The starting design is a 126-residue nanobody directed at the protein-export protein SecB from Alphaproteobacteria. Its CDR3 loop lies along the edge of a SecB strand, while side chains from all three CDR loops reach the neighbouring helices.

SecB sequence: MSDETENTPAEKADATEATTETTAANEGVQIGIIGQYIKDLSFENPTPAQTLQRLSKEQPAMDINVNLNARGVGEDVYEVDLKITTTAKVGDDTAFVTELVYSGLFAAKNLPENTLQPFLMIEAPRMLFPFARRIIADVTRDGGFPPLMLEPIDFGALYQQQMQAAQEQATPTDDVVVN

Starting nanobody: QVQLQESGGGLVQAGGSLRLSCAASGNIGLFLYTGWYRQAPGKERELVASIIFGFPPKYADSVKGRFTISRDNAKNTVYLQMNSLKPEDTAVYYCAAGGIDWNLNTGAVEADYAYWGQGTQVTVSS

Numbering is sequential along each chain and follows no antibody scheme. The backbones of nanobody Ile100, Trp102 and Leu104 pair with those of SecB Ala70, Leu68 and Val66, and their side chains cover a nonpolar patch that includes SecB Met121, Phe155 and Leu158. All structures and shifts in binding described here come from computation, and none has been checked by experiment.

## Step 1: p.Ala114Asp

Nanobody Ala114, in CDR3, has no lasting contact with SecB. With aspartate there, the design is more likely to bind, by the model, and becomes the parent sequence, the best so far and the basis for further substitutions. Asp114 forms a salt bridge with SecB Arg71, which probably outweighs some packing lost elsewhere.

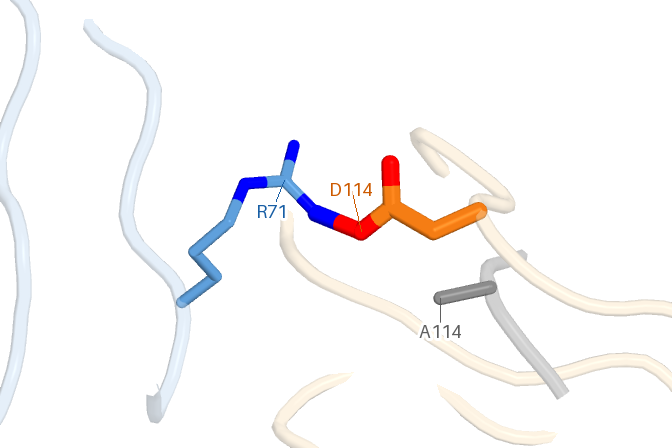
The p.Ala114Asp substitution beside SecB Arg71, with the old side chain gray, the new one orange and target residues blue. Here and below, any dashes link polar atoms that lie close in one sampled model; the text counts only contacts that most of the models share.

## Step 2: p.Trp102Leu

Nanobody Trp102 rests against SecB Leu68, Met121, Leu158 and Tyr159. The model finds the leucine variant much less likely to bind, so the parent sequence stays. Backbone pairing survives, but the pose shifts and the side chain meets only SecB Gln162. Leucine seems too small to span the nonpolar patch.

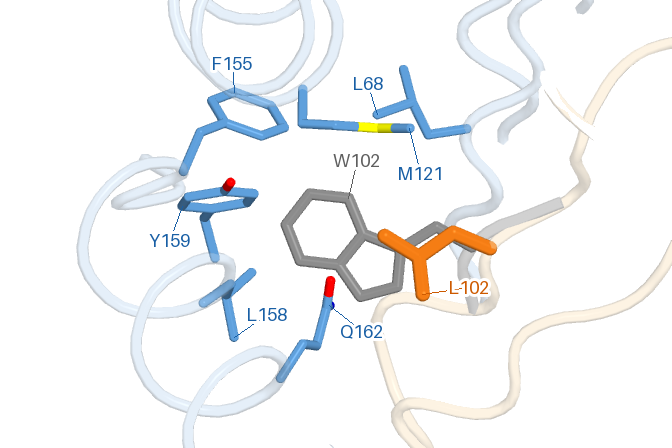
The p.Trp102Leu site among SecB Leu68, Met121, Leu158, Tyr159 and Gln162.

## Step 3: p.Leu104Glu and p.Gly107Glu

Nanobody Leu104 nestles among SecB Val66, Leu68, Phe155 and Leu158, while Gly107 grazes SecB Gln162. Two glutamates make predicted binding far less likely and are discarded. No reliable pose emerges. Burying a charge at position 104 is a plausible cause, although the substitutions are not tested separately.

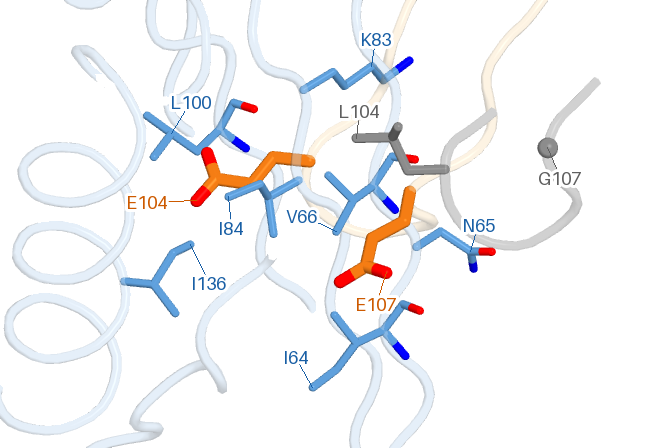
The p.Leu104Glu and p.Gly107Glu variant overlaid on the parent pose, near SecB Ile64, Asn65 and Val66.

## Step 4: p.Leu30Phe and p.Gly99Ala

Nanobody Leu30 lightly touches SecB Gly72 and Tyr78, and Gly99 skims SecB Ala70 and Arg71. By the model, this variant is less likely to bind, and it is dropped. Phe30 settles against SecB Ala70, Arg71, Tyr78 and Leu120, and Ala99 against SecB Asn69. However, the pose shifts and nanobody Ile100 loses its backbone hydrogen bonds to the strand, which may cost more than the packing repays.

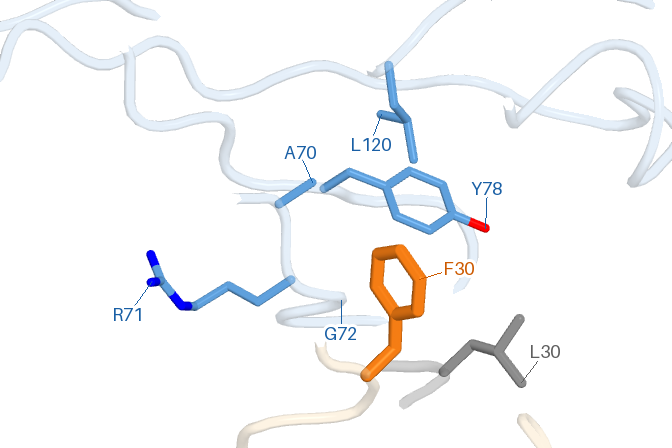
The p.Leu30Phe site with SecB Ala70, Arg71, Tyr78 and Leu120.

## Step 5: p.Asp101Pro

Nanobody Asp101 hydrogen-bonds to SecB Asn67. Proline leaves the design much less likely to bind in the model and is not kept. The complex has no dependable pose. Proline restricts the backbone and lacks an amide hydrogen, so it probably distorts the segment that pairs with SecB.

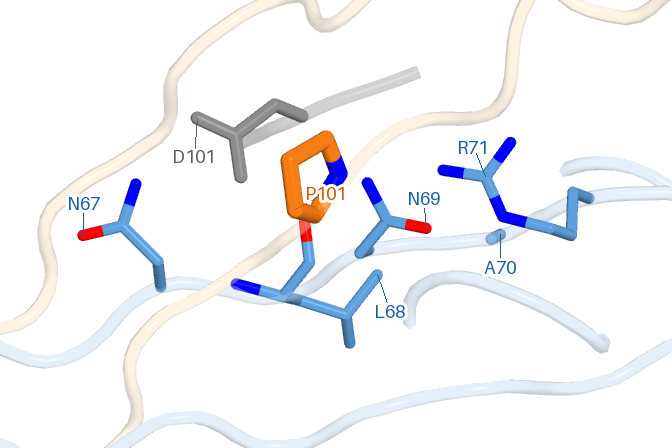
The p.Asp101Pro variant overlaid on the parent pose, along SecB Asn67 to Arg71.

## Step 6: p.Ile100Val and p.Tyr113Ile

Nanobody Ile100 bonds through its backbone to SecB Asn69 and Ala70 and leans on SecB Ala70 and Met121. Nanobody Tyr113 makes no stable contact. The model rates the pair more likely to bind, and both enter the parent sequence.

Val100 keeps the backbone bonds with less packing, and Ile113 stays off the target. Nanobody Trp102 now reaches SecB Gln162, and nanobody Asn103 bonds to SecB Asn67. The loop may sit more comfortably, but neither substitution can be credited alone.

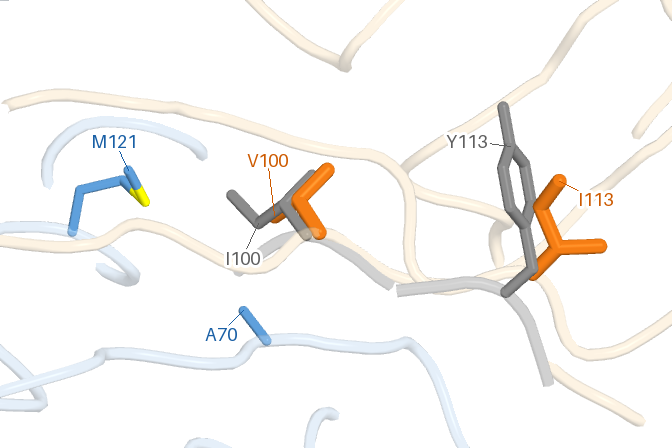
The p.Ile100Val and p.Tyr113Ile substitutions, with SecB Ala70 and Met121.

## Step 7: p.Leu32Pro and p.Leu104Tyr

Nanobody Leu32 contacts SecB Ala70, Arg71 and Leu120, while Leu104 contacts SecB Val66, Phe155 and Leu158. Binding becomes far less likely, by the model, and the parent sequence stands. With no trustworthy pose, the cause is uncertain: proline could bend CDR1, or tyrosine could crowd the leucine's site.

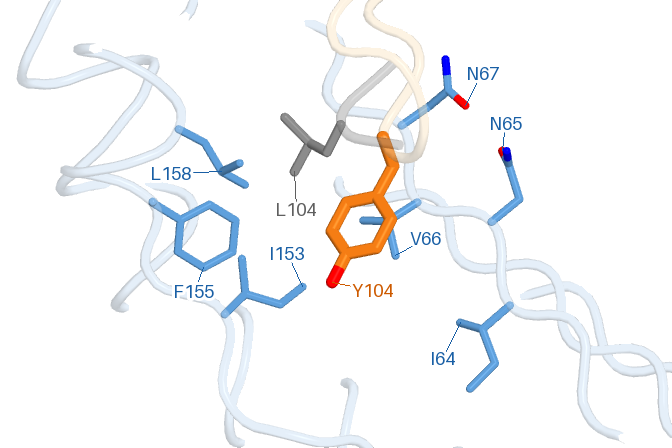
The p.Leu104Tyr substitution overlaid on the parent pose, near SecB Val66, Phe155 and Leu158.

## Step 8: p.Asp101Thr and p.Asp112Ser

Nanobody Asp101 bonds to SecB Asn67, while Asp112 bonds to SecB Asn69 and pairs with the charge of SecB Arg71. The variant is modelled as less likely to bind and is set aside. Both new residues hydrogen-bond to SecB Asn69, and Ser112 also to SecB Arg71. The salt bridge from position 112 is gone, however, and neutral bonds may not compensate.

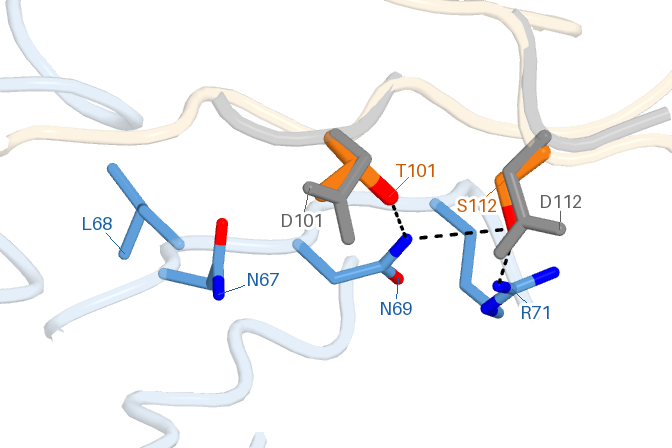
The p.Asp101Thr and p.Asp112Ser substitutions beside SecB Asn67, Asn69 and Arg71.

## Step 9: p.Phe53Asn and p.Val109Ile

Nanobody Phe53, in CDR2, lies on SecB Glu113, Leu116 and Gln117, while Val109 touches SecB Gln162. This design is more likely to bind, according to the model, and becomes the parent sequence.

Asn53 hydrogen-bonds to SecB Gln117, Ile109 extends to SecB Met121, and CDR1 gains backbone bonds to SecB Gly74 and Tyr78. Asparagine may suit its partly polar surroundings, and isoleucine may cover the nonpolar patch better, but their shares are unknown.

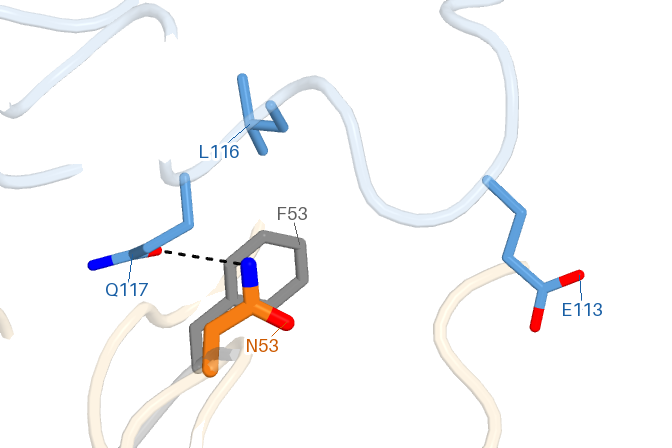
The p.Phe53Asn site with SecB Glu113, Leu116 and Gln117.

## Step 10: p.Gly99Thr

Nanobody Gly99 only brushes SecB Ala70 and Arg71. Threonine makes the design much less likely to bind, by the model, and is rejected. It bonds to the backbone of SecB Ala70 and presses on SecB Arg71, but nanobody Val100 loses its own pairing with that alanine. The same bond disappears in step 4, suggesting that a side chain here disturbs strand pairing.

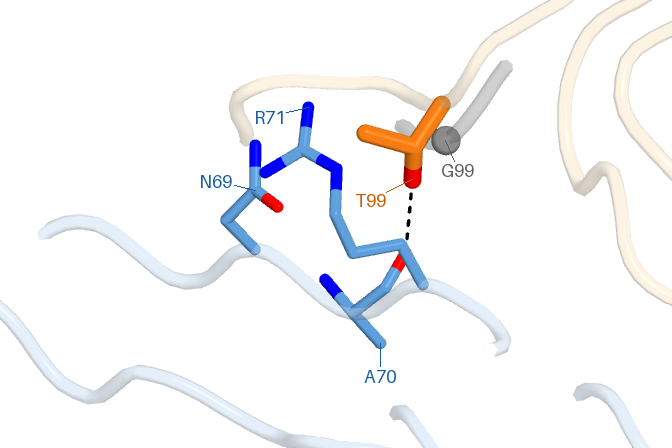
The p.Gly99Thr site beside SecB Asn69, Ala70 and Arg71.

## Step 11: p.Gly29Ser and p.Asp101Asn

Nanobody Gly29 pairs with the backbone of SecB Gly74, and Asp101 bonds to SecB Asn67. The modelled likelihood of binding hardly changes, so the parent sequence remains. Ser29 merely grazes SecB Tyr78 and Leu116, while Asn101 bonds to SecB Asn69. Gains elsewhere, including a salt bridge from the nanobody's own Arg71 to SecB Glu113, may offset the losses.

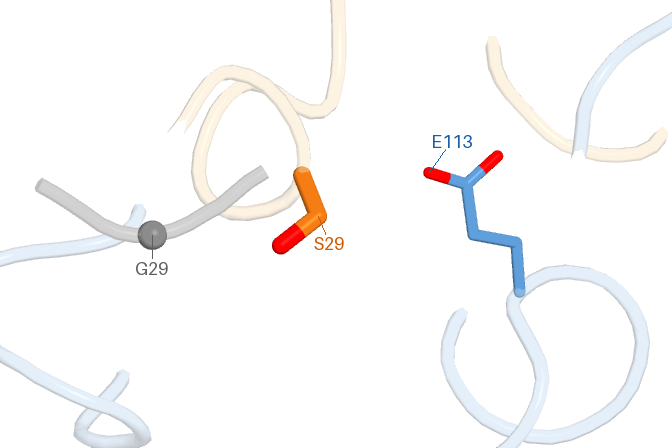
The p.Gly29Ser site and SecB Glu113, with the parent nanobody overlaid on the new pose.

## Step 12: p.Pro56Ala and p.Gly107Asp

Nanobody Pro56 sits against SecB Ala166 and Gln167, and the Gly107 backbone bonds to SecB Gln162. The model judges this pair far less likely to bind, and neither is retained. Ala56 scarcely reaches SecB Ala166, while Asp107 lies against SecB Gln162 without the hydrogen bond. The lost packing and rigidity of proline, the added charge, or both could be responsible.

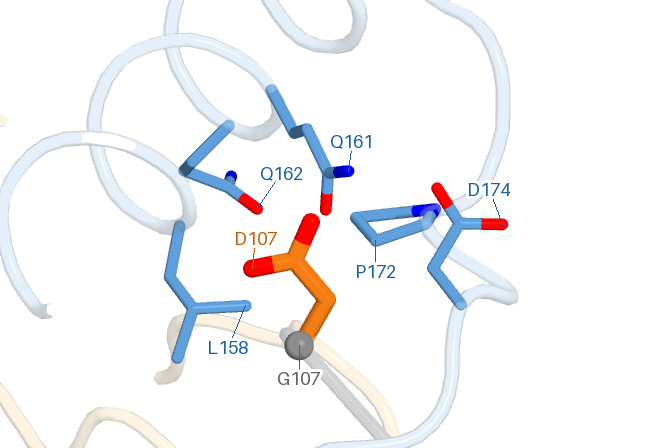
The p.Gly107Asp site near SecB Leu158, Gln161 and Gln162.

## Step 13: p.Asp101Tyr and p.Asp112Glu

Nanobody Asp101 engages SecB Asn67, and Asp112 engages SecB Asn69 and Arg71. Predicted binding is less likely with the larger residues, so both aspartates stay. The replacements preserve these polar interactions and add packing, so their own contacts do not explain the result. Nanobody Val100 does lose its backbone bond to SecB Asn69, perhaps through crowding.

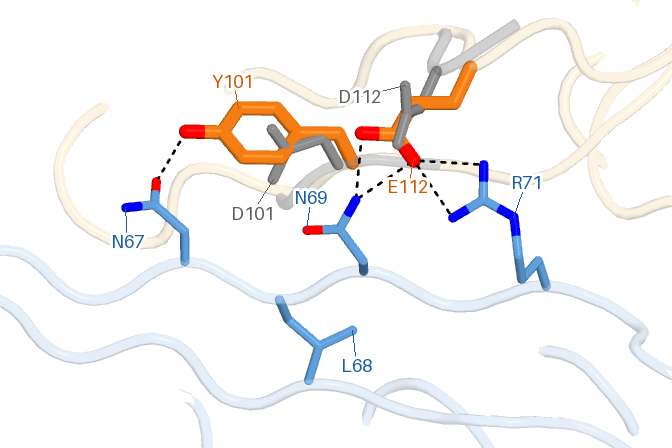
The p.Asp101Tyr and p.Asp112Glu substitutions with SecB Asn67, Asn69 and Arg71.

## Step 14: p.Phe55Arg and p.Asp114Ala

Nanobody Phe55 covers SecB Tyr159, Gln162, Met163 and Ala166, while Asp114 pairs with SecB Arg71. By the model, the variant is much less likely to bind, and it is discarded. Arg55 makes only glancing contact with the helix, and Ala114 has no steady partner. Nanobody Asp112 also loses its salt bridge, so both packing and charge pairing probably matter.

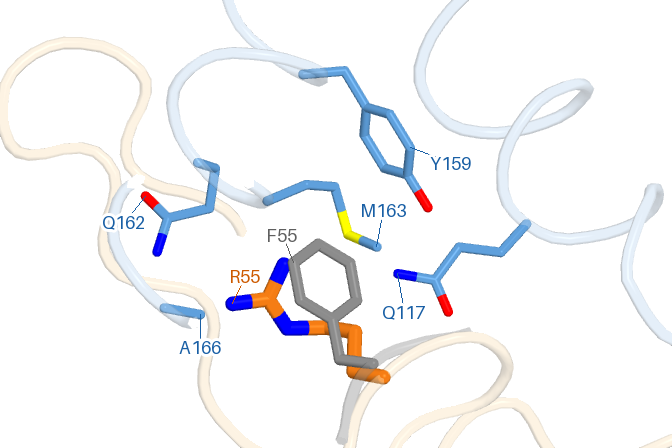
The p.Phe55Arg site among SecB Gln117, Tyr159, Gln162, Met163 and Ala166.

## Step 15: p.Leu32Asp

Nanobody Leu32 fits against SecB Ala70, Arg71 and Leu120. With aspartate, binding is far less likely in the model, so leucine stays. Asp32 only skims SecB Ala70, Gln117 and Leu120. A short, charged side chain probably gains too little on this largely nonpolar surface to repay shedding its water.

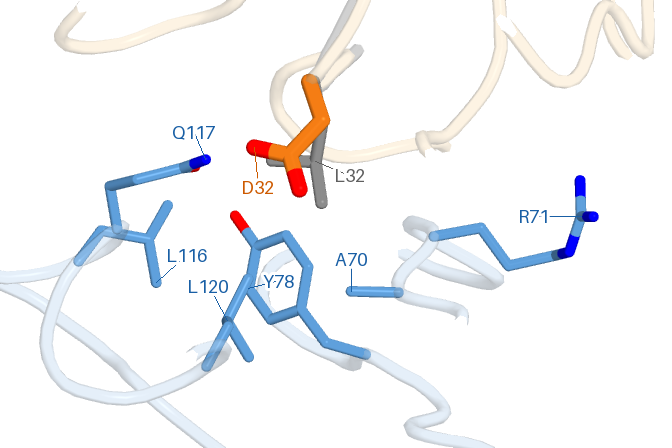
The p.Leu32Asp site with SecB Ala70, Arg71, Gln117 and Leu120.

## Step 16: p.Ile52Leu and p.Trp102Tyr

Nanobody Ile52 just reaches SecB Gln117, while Trp102 spans SecB Leu68, Met121, Leu158 and Tyr159. The model finds this variant less likely to bind, and it is not adopted. The pose shifts, and Leu52 has no lasting contact. Tyr102 keeps its contacts with SecB Leu68 and Met121 but trades packing against SecB Leu158 and Tyr159 for a hydrogen bond to that leucine's backbone. As in step 2, a smaller side chain seems to cover the patch incompletely.

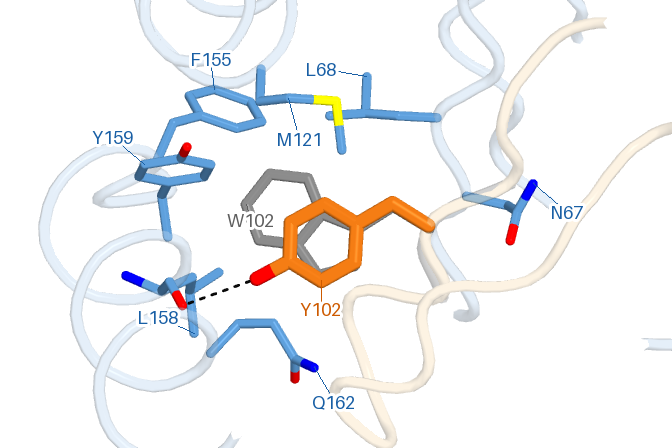
The p.Trp102Tyr site among SecB Leu68, Met121, Leu158 and Tyr159.

## Step 17: p.Gly107Ile and p.Ala111Arg

Nanobody Gly107 bonds through its backbone to SecB Gln162, and nanobody Ala111 has no steady contact. The variant is about as likely to bind, by the model, and the parent sequence is kept. Ile107 lies against SecB Leu158, Gln161 and Gln162, while Arg111 finds no partner on SecB. Position 107 apparently has room for bulk, though the added contacts bring no clear benefit.

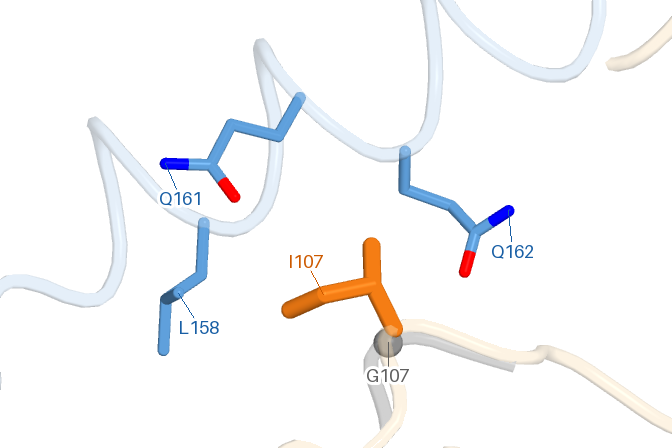
The p.Gly107Ile site beside SecB Leu158, Gln161 and Gln162.

## Step 18: p.Gly29Asn and p.Gly107Asn

The backbones of nanobody Gly29 and Gly107 bond to SecB Gly74 and Gln162, respectively. Two asparagines leave the predicted likelihood of binding essentially unchanged and are not carried forward. Asn29 bonds through its backbone to SecB Tyr78, and Asn107 adds hydrogen bonds to SecB Leu158 and Gln161. Nanobody Leu30 loses its bond to SecB Tyr78 and its contact with SecB Leu116, which may cancel the gains.

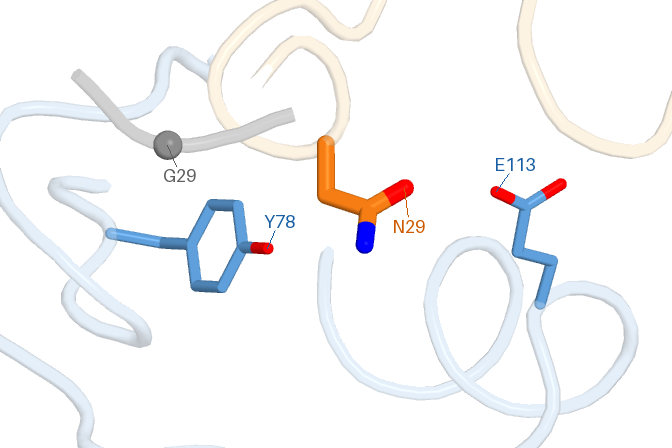
The p.Gly29Asn site with SecB Tyr78 and Glu113, with the parent nanobody overlaid on the new pose.

## The resulting design

The best design is the parent sequence from step 9, carrying p.Phe53Asn, p.Ile100Val, p.Val109Ile, p.Tyr113Ile and p.Ala114Asp. By the model, it is far more likely to bind than the starting nanobody, and its interface is predicted with confidence.

Final nanobody: QVQLQESGGGLVQAGGSLRLSCAASGNIGLFLYTGWYRQAPGKERELVASIINGFPPKYADSVKGRFTISRDNAKNTVYLQMNSLKPEDTAVYYCAAGGVDWNLNTGAIEADIDYWGQGTQVTVSS

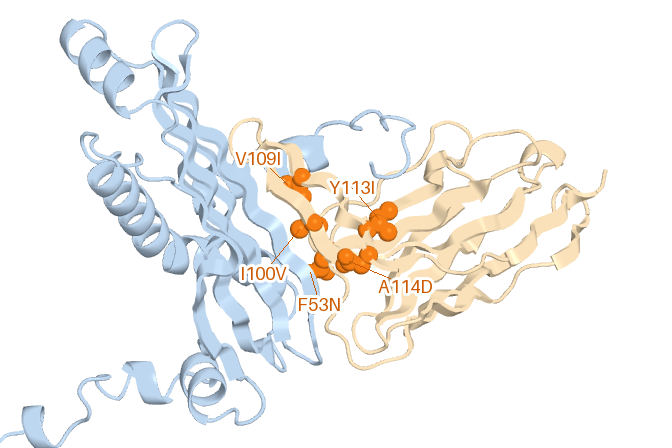
The whole final complex, with SecB pale blue, the nanobody pale orange and side chains that differ from the start as orange spheres.

The predictions favor a CDR3 whose backbone pairs with the SecB strand at nanobody positions 100, 102 and 104, with glycine at 99 and no proline at 101. Nonpolar side chains should fill the adjoining surface. The clearest cases are the broad ring of nanobody Trp102 and the aliphatic Leu32, while paired substitutions also support Leu104, Phe55 and Pro56. Nanobody Val100, Ile109 and the polar Asn53 belong to favored pairs, though none is tested alone.

On the polar side of the strand, the predictions favor aspartates at nanobody positions 114 and probably 112, facing SecB Arg71, with aspartate or asparagine at nanobody position 101. Positions 29 and 107 of the nanobody tolerate the neutral replacements tried, whereas both variants with an acid at 107 fare badly, each alongside another substitution. The changes to avoid are charge on the nonpolar anchors, a smaller residue at 102, and added contacts that come at the expense of backbone pairing with the strand.